# Mutating a nanobody against a PadR family regulator

The target was a PadR family transcriptional regulator from Actinomycetes.

Target sequence: MIAAEGSGGGDRQAQLLRGVLDMCLLALLDHEPAHGYELVRRLDAAGLAGVGYGTVYPLLTRLRRLGLVTDAVQESPSGPPRKVYALSTEGSRRLAAWKQQWRTFADTVDAAITDAPTTGR

Starting nanobody, numbered sequentially: DVQLQASGGGSVQAGGSLRLSCVASQNISSFSSLGWYRQVPGSQRERVALIYGDSIFYAGSVEGRFTISRDNAKNSIYLQMNNLKPEDSAVYYCRAYRTTPYWGQGTQVTVSS

In silico complex, binder last:
């Protein structure tokens, strides 16, 4: 529960991540397709640790339903079939828009929290 | 060091066909994905077609018209482009990915109406 993790004011990172995890998944898939397990590994490697497959899988399912990712089933010689996810054309367009929106938002927040001189003169 | 040499571009009228080829300097079996991308000046590079393991992905705008394939014995990747449209005009780049992307130099495709 995000609120429980951040309720003491110390779990802000979990709250921020909830707001951007979909963008991060699309960005990882823009780089290279992946099985869901590989996306968890890539998130950890990027410093977004603590996101397990139990969080990633429902989000991938929603992104697929929204048409932002596509999937293909790969047969496994010794186990159940696995899904490979890839960014769709609409997903790529949406990612570009979300990245621009994020850039603007982040710059605005930085300006607001920085003790910068008034620039009116 | 991985080198990719793309060829097969050219000028064609709408409705025409072209076949792009890309030859790799290393065994293409060693890459996790092999693909074709395209770029119009001033725009972002767009993924057109990608082989990842046994899975193939196409951009929606080219599905049914373009076919990606590979020949491991010739270390080559191909893009067969049929029913070409003016909006398909771009520089086409092959890519091979192994922990990092490796790119060809590109080949120009120009489709006139």
């Amino acid at each position: 529960m995000i609120a429980a993790e951040g309720s003491g004011g110390g779990d802000r990172q979990a709250q921020l991540l909830r707001g951007v995890l979909d963008m991060c998944l699309l960005a990882l898939l823009d780089h290279e397709p992946a099985h869901g397990y590989e996306l968890v590994r890539r998130l950890d490697a990027a410093g977004l640790a603590g996101v397990g497959y139990g969080t990633v899988y429902p989000l991938l399912t929603r992104l697929r339903r929204l048409g932002l990712v596509t999937d293909a089933v790969q047969e496994s010689p010794s186990g159940p079939p696995r899904k490979v996810y890839a960014l769709s054309t609409e997903g790529s367009r949406r990612l570009a828009a979300w990245k621009q929106q994020w850039r603007t938002f982040a710059d605005t927040v930085d300006a607001a929290i920085t003790d910068a001189p008034t620039t009116g003169r | 060091d991985v080198q990719l040499q793309a060829s097969g571009g050219g000028s064609v009228q709408a409705g025409g066909s072209l076949r792009l080829s890309c030859v790799a300097s290393q065994n293409i079996s060693s890459f996790s994905s092999l693909g074709w991308y395209r770029q119009v000046p001033g725009s972002q590079r767009e993924r057109v077609a990608l082989i990842y393991g046994d899975s193939i992905f196409y951009a929606g705008s080219v599905e049914g018209r373009f076919t990606i394939s590979r020949d491991n014995a010739k270390n080559s990747i191909y893009l067969q482009m049929n029913n070409l449209k003016p909006e398909d005009s771009a520089v086409y780049y092959c890519r091979a990915y192994r922990t990092t992307p490796y790119w060809g130099q590109g080949t120009q495709v120009t489709v006139s109406s």

All structures were models, and each mutation's effect on binding was computed rather than measured.

## 1. S33N and F57E

With S33N and F57E, the binder's predicted hold on the target loosened. In CDR1, Ser33 had hydrogen-bonded to target Glu32; in CDR2, Phe57 had packed against the target's strand residues Ala72, Val84 and Ala86. The mutant could not be placed reliably. Glutamate probably suited that nonpolar patch poorly, although either mutation could have been responsible.

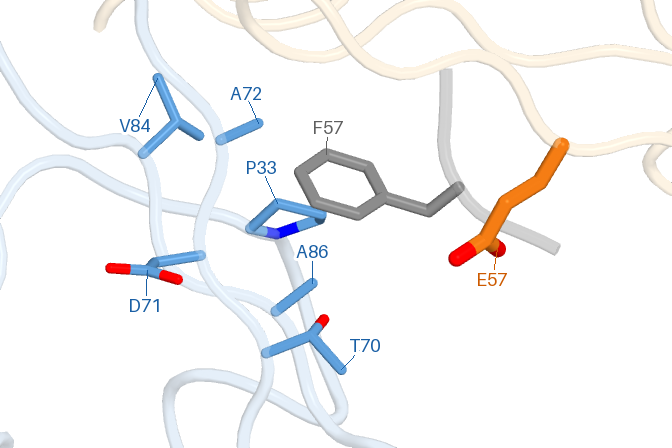
F57E near target Ala72, Val84 and Ala86, with the old side chain gray, the new one orange and target residues blue. Dashes in these pictures mark polar contacts in a single prediction; the text counts only contacts that most of the models share.

## 2. S32P and A59L

When the binder carried S32P and A59L, its predicted affinity fell sharply. Ser32 in CDR1 had also hydrogen-bonded to target Glu32, while Ala59 in CDR2 only grazed target Thr89. No dependable binding mode emerged, perhaps because proline cannot donate a hydrogen bond and constrains the backbone.

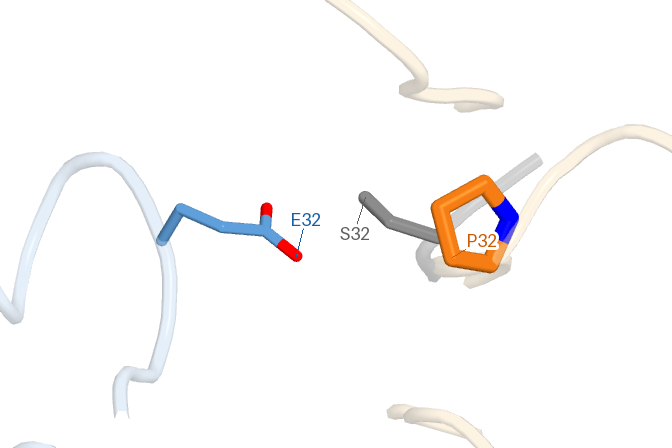
S32P beside target Glu32.

## 3. Y52D

With Y52D in place, computed binding dropped steeply. Tyr52 in CDR2 had packed against target Glu32, Pro33 and Val84 and made a backbone hydrogen bond with Gln74. The mutant's position was uncertain. Aspartate removed the ring and brought negative charge near target Glu32, both plausible costs.

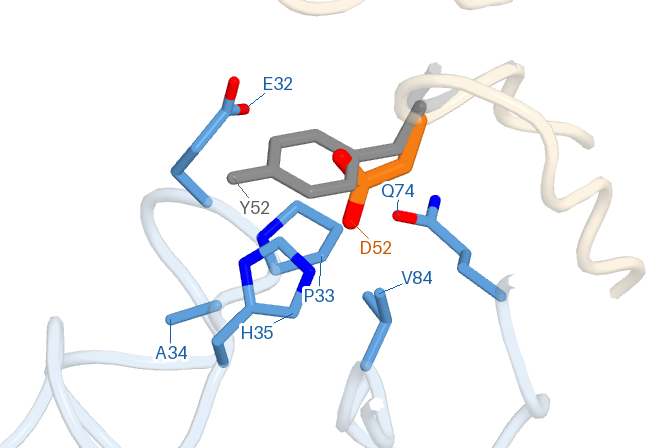
Y52D, laid onto the earlier design's pose, near target Glu32, Pro33 and Val84.

## 4. S32V and G53K

Introduced into the baseline, S32V and G53K produced a large predicted loss in binding. Valine lacked the hydroxyl that Ser32 offered target Glu32, and lysine added bulk where CDR2's Gly53 had brushed target Gln74. Without a trustworthy model of the complex, the cause remained open.

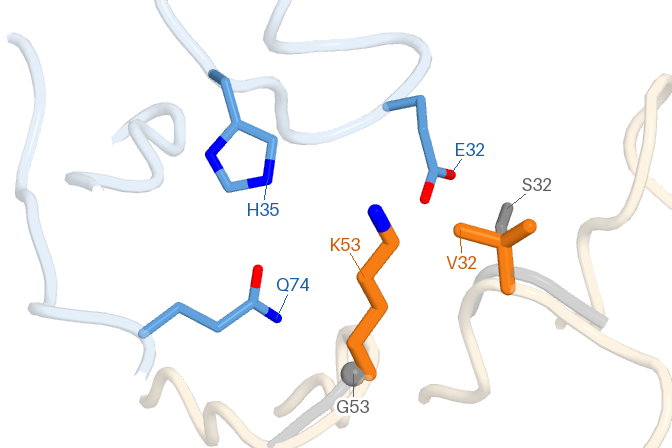
G53K and S32V with target Glu32, His35 and Gln74.

## 5. S32R and Y97R

The predicted outcome of S32R and Y97R was a greatly destabilized complex. Ser32 had hydrogen-bonded to target Glu32, and Tyr97 in CDR3 had packed against it. Although arginine can pair with glutamate, the mutant found no convincing fit, suggesting that opposite charge alone was insufficient.

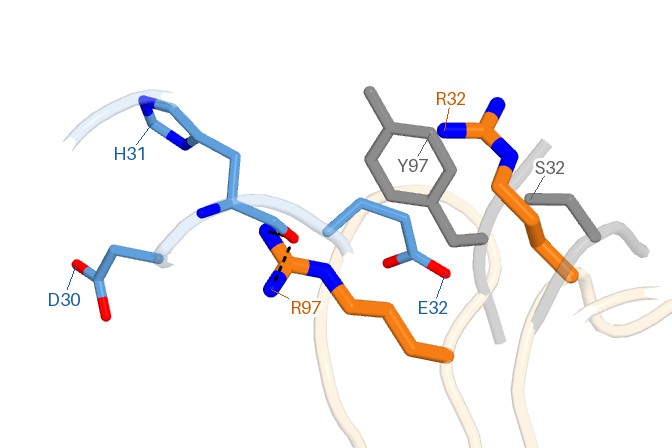
Y97R and S32R near target Asp30, His31 and Glu32.

## 6. S32G and D54E

With S32G and D54E, the modelled grip weakened. Glycine removed the side chain that had bonded to target Glu32, while glutamate lengthened a CDR2 residue that had only skimmed target Gln74. The pose was unreliable, leaving the missing hydroxyl as one possible explanation.

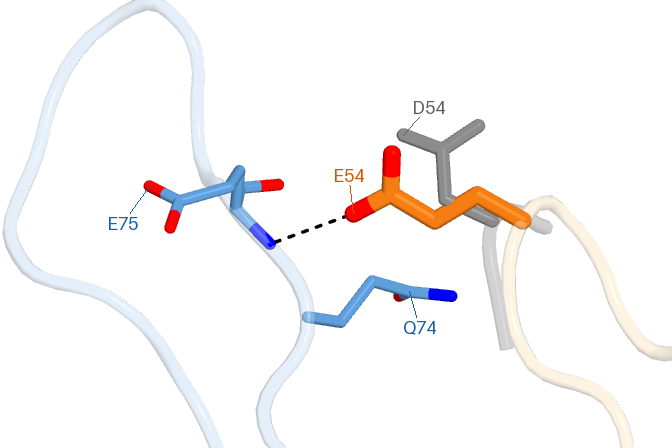
D54E near target Gln74 and Glu75.

## 7. S55R

When the binder carried S55R, its expected affinity fell substantially. Ser55 in CDR2 had hydrogen-bonded to Gln74 on a target strand. The mutant could not be positioned with confidence; arginine may have been too long, or its charge unwelcome.

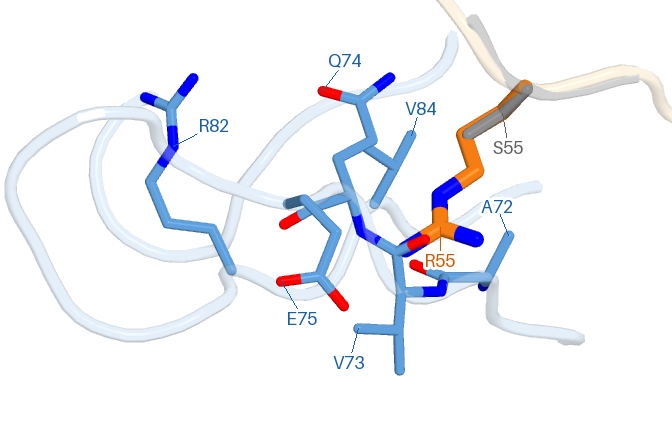
S55R, laid onto the earlier design's pose, near target Gln74, Arg82 and Val84.

## 8. S33T

With S33T in place, predicted binding rose. Threonine preserved the hydrogen bond to target Glu32 and added a methyl group, which may have improved the local fit. However, Glu32 lost its packing with binder Tyr52 and its salt bridge with binder Arg95, so the contacts did not fully explain the gain. This mutant became the baseline.

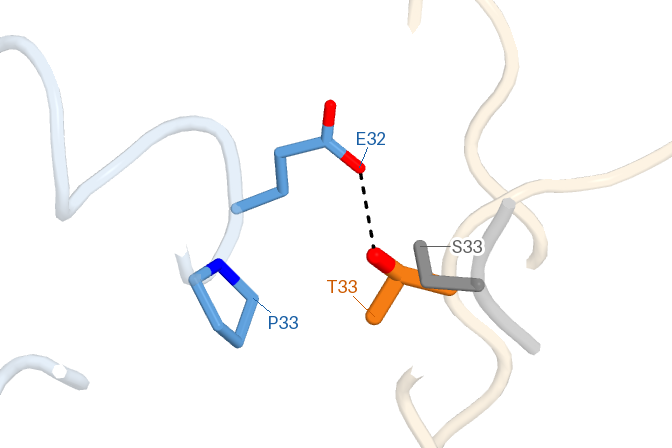
S33T beside target Glu32 and Pro33.

## 9. T99G and T100V

Introduced into the new baseline, T99G and T100V produced a computed gain in binding. Neither CDR3 position touched the target consistently, before or after. Binder Tyr52 also lost a hydrogen bond to target Glu38 that the baseline had shown. The contacts offered no explanation, though an indirect effect on loop shape was possible. Both mutations were carried forward.

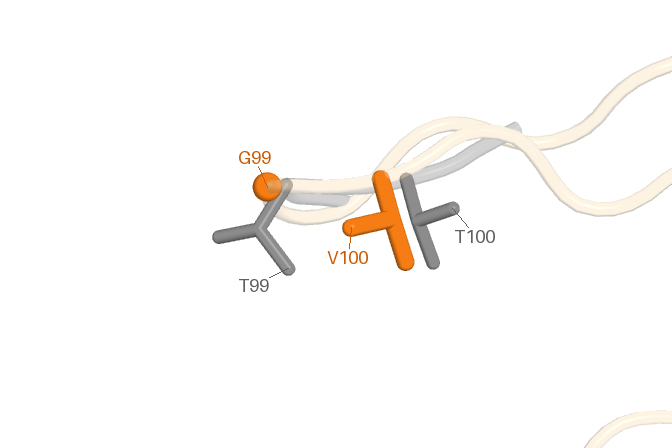
T99G and T100V, with no target residue close enough to be drawn.

## 10. Y52V and D54V

The expected outcome of Y52V and D54V was a much less stable complex. Tyr52 had rested on target Pro33 and Val84, whereas Asp54 had scarcely reached target Gln74. No reliable arrangement was found. Valine, though nonpolar, was probably too short to replace the tyrosine ring.

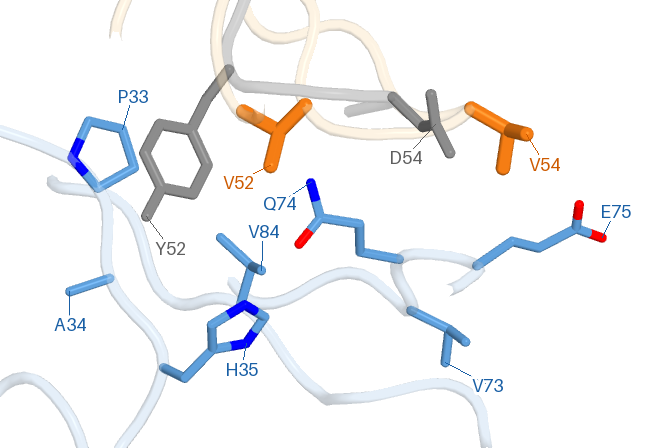
Y52V and D54V near target Pro33, Gln74 and Val84.

## 11. F57P and Y97G

With F57P and Y97G, the predicted hold slackened greatly. Phe57 had covered target Pro33, Ala72, Val84 and Ala86, and Tyr97 had lain against target His31 and Glu32. The mutant lacked a credible pose, plausibly because both aromatic surfaces had disappeared together.

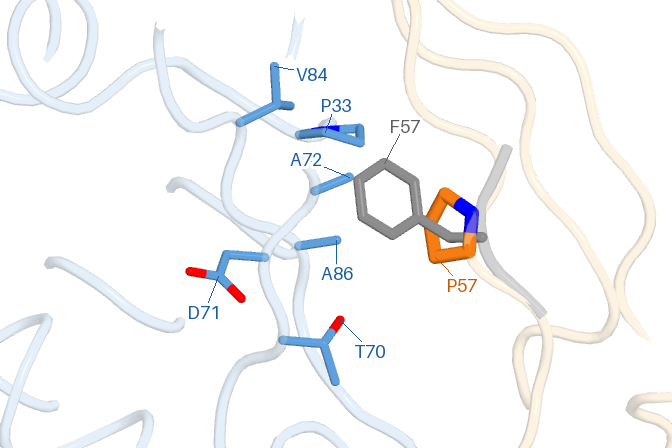
F57P, laid onto the earlier design's pose, near target Pro33, Ala72, Val84 and Ala86.

## 12. Y52A and Y97L

When the binder carried Y52A and Y97L, its computed affinity declined steeply. Alanine offered little to replace Tyr52's packing on target Pro33 and Val84, and leucine lacked the flat ring Tyr97 had presented to target His31 and Glu32. The placement was doubtful, and the two effects could not be separated.

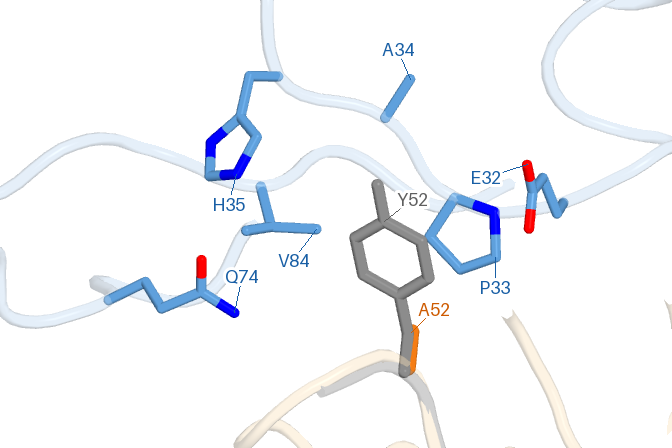
Y52A, laid onto the earlier design's pose, near target Pro33 and Val84.

## 13. S32Q and F57Y

With S32Q and F57Y in place, predicted binding fell markedly. Gln32 made no lasting contact, forfeiting serine's hydrogen bond to target Glu32. Tyr57 still packed on target Pro33 and Ala86 but lost Ala72 and Val84, perhaps because its hydroxyl fitted the nonpolar patch badly. Binder Tyr52 regained packing on target Glu32, and binder Gly60 formed a backbone hydrogen bond with target Thr89, but these evidently did not compensate.

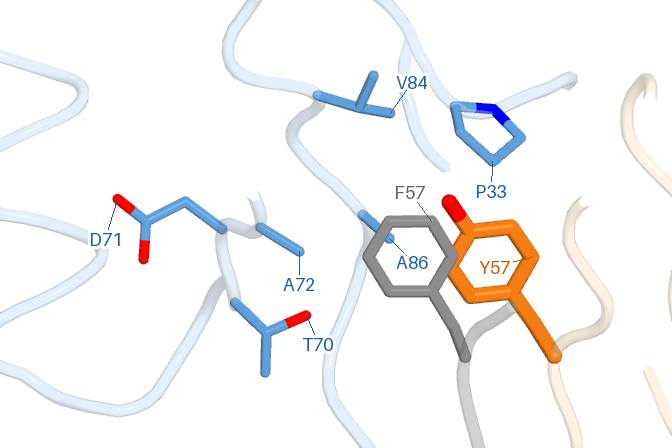
F57Y near target Pro33, Ala72, Val84 and Ala86.

## 14. S55V and V100T

Introduced into the baseline, S55V and V100T produced a predicted gain in binding. Val55 packed against target Gln74 in place of serine's hydrogen bond, and neighboring binder Asp54 now hydrogen-bonded to that glutamine. The restored Thr100, like valine, made no persistent contact. Combining packing with a polar bond at Gln74 was a plausible benefit, although S55V was not tested alone. This mutant became the baseline.

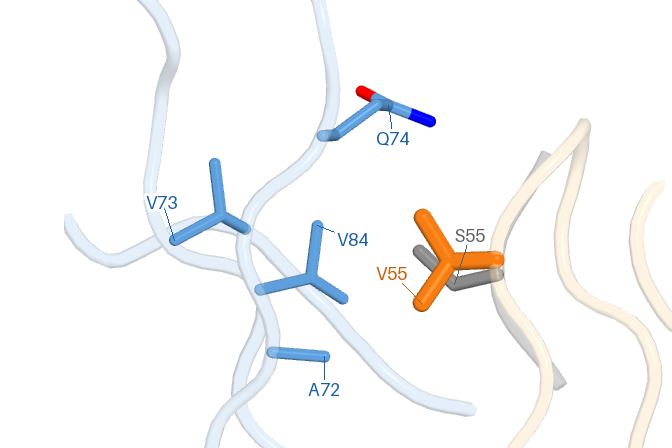
S55V near target Ala72, Gln74 and Val84.

## 15. Y52M

The computed outcome of Y52M was a severely destabilized complex. In this baseline, Tyr52 had packed on target Pro33 and Val84 and again hydrogen-bonded to Glu38. Methionine gave no well-defined pose. Being sizable and nonpolar was apparently not enough without tyrosine's ring or hydroxyl.

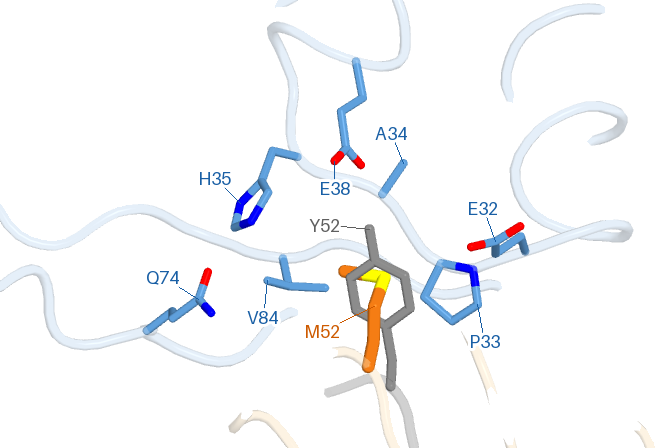
Y52M near target Pro33, Glu38 and Val84.

## 16. S32R and T33S

With S32R and T33S, the modelled hold loosened considerably. Arg32 replaced serine's hydrogen bond with salt bridges to target Glu32 and Glu38. Ser33 kept the packing on Glu32 that Thr33 had shown but lost its hydrogen bond, and binder framework residue Arg47 lost its bond to the backbone of target Leu29. The salt bridges apparently could not offset the accompanying changes, which included undoing the favorable S33T.

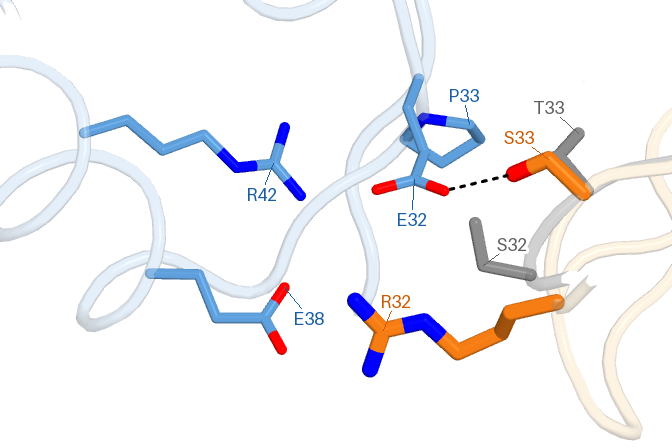
S32R and T33S near target Glu32, Pro33 and Glu38.

## 17. V55T and Y97L

When the binder carried V55T and Y97L, its predicted affinity dropped sharply. Thr55 exchanged packing on target Gln74 for a hydrogen bond, while binder Asp54 lost its own bond to that residue. Leu97 still packed on target His31 and Glu32, and binder Tyr52 gained packing on Glu32. Either the rearrangement at Gln74 or the missing aromatic ring could have accounted for the loss.

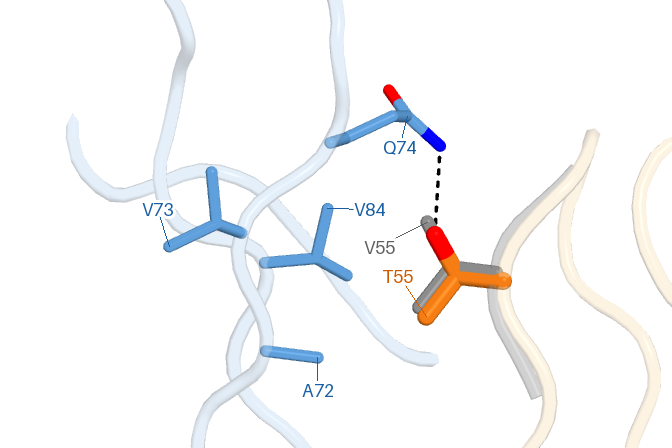
V55T near target Ala72, Gln74 and Val84.

## The final design

Mutant 14, carrying S33T, S55V and T99G, was the best design. It was predicted to bind far better than the starting nanobody, with moderate confidence in its modelled interface.

Final sequence: DVQLQASGGGSVQAGGSLRLSCVASQNISSFSTLGWYRQVPGSQRERVALIYGDVIFYAGSVEGRFTISRDNAKNSIYLQMNNLKPEDSAVYYCRAYRGTPYWGQGTQVTVSS

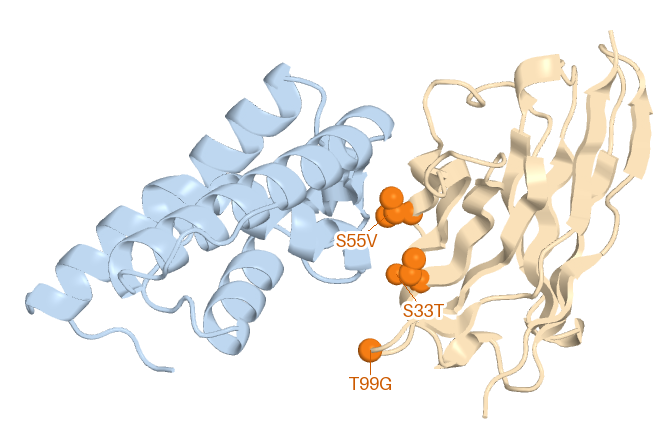
The final complex, with the target pale blue, the binder pale orange and side chains differing from the start as orange spheres.

## What the predictions favored

Around target Glu32, the predictions favored small hydroxyl side chains: serine at binder position 32 and threonine at 33. Binder Tyr97 packed against target His31 and Glu32, while binder Arg95 bonded to the backbone of His31, and Arg47 to that of Leu29 and Leu87.

The target's nonpolar patch of Pro33, Ala72, Val84 and Ala86 was best served by binder Tyr52 and Phe57, with Leu50 also touching Pro33. Tyr52 could additionally hydrogen-bond to target Glu38. At target Gln74, the preferred arrangement combined a compact nonpolar side chain, binder Val55, with a hydrogen bond from Asp54.

The clearest changes to avoid were replacing binder Tyr52 and placing arginine at 55, since single mutations at both sites sharply reduced predicted binding. Every mutant that replaced Ser32, Phe57 or Tyr97 also fared worse, though always alongside another mutation. Overall, the predictions favored preserved aromatic packing and small refinements over added charge.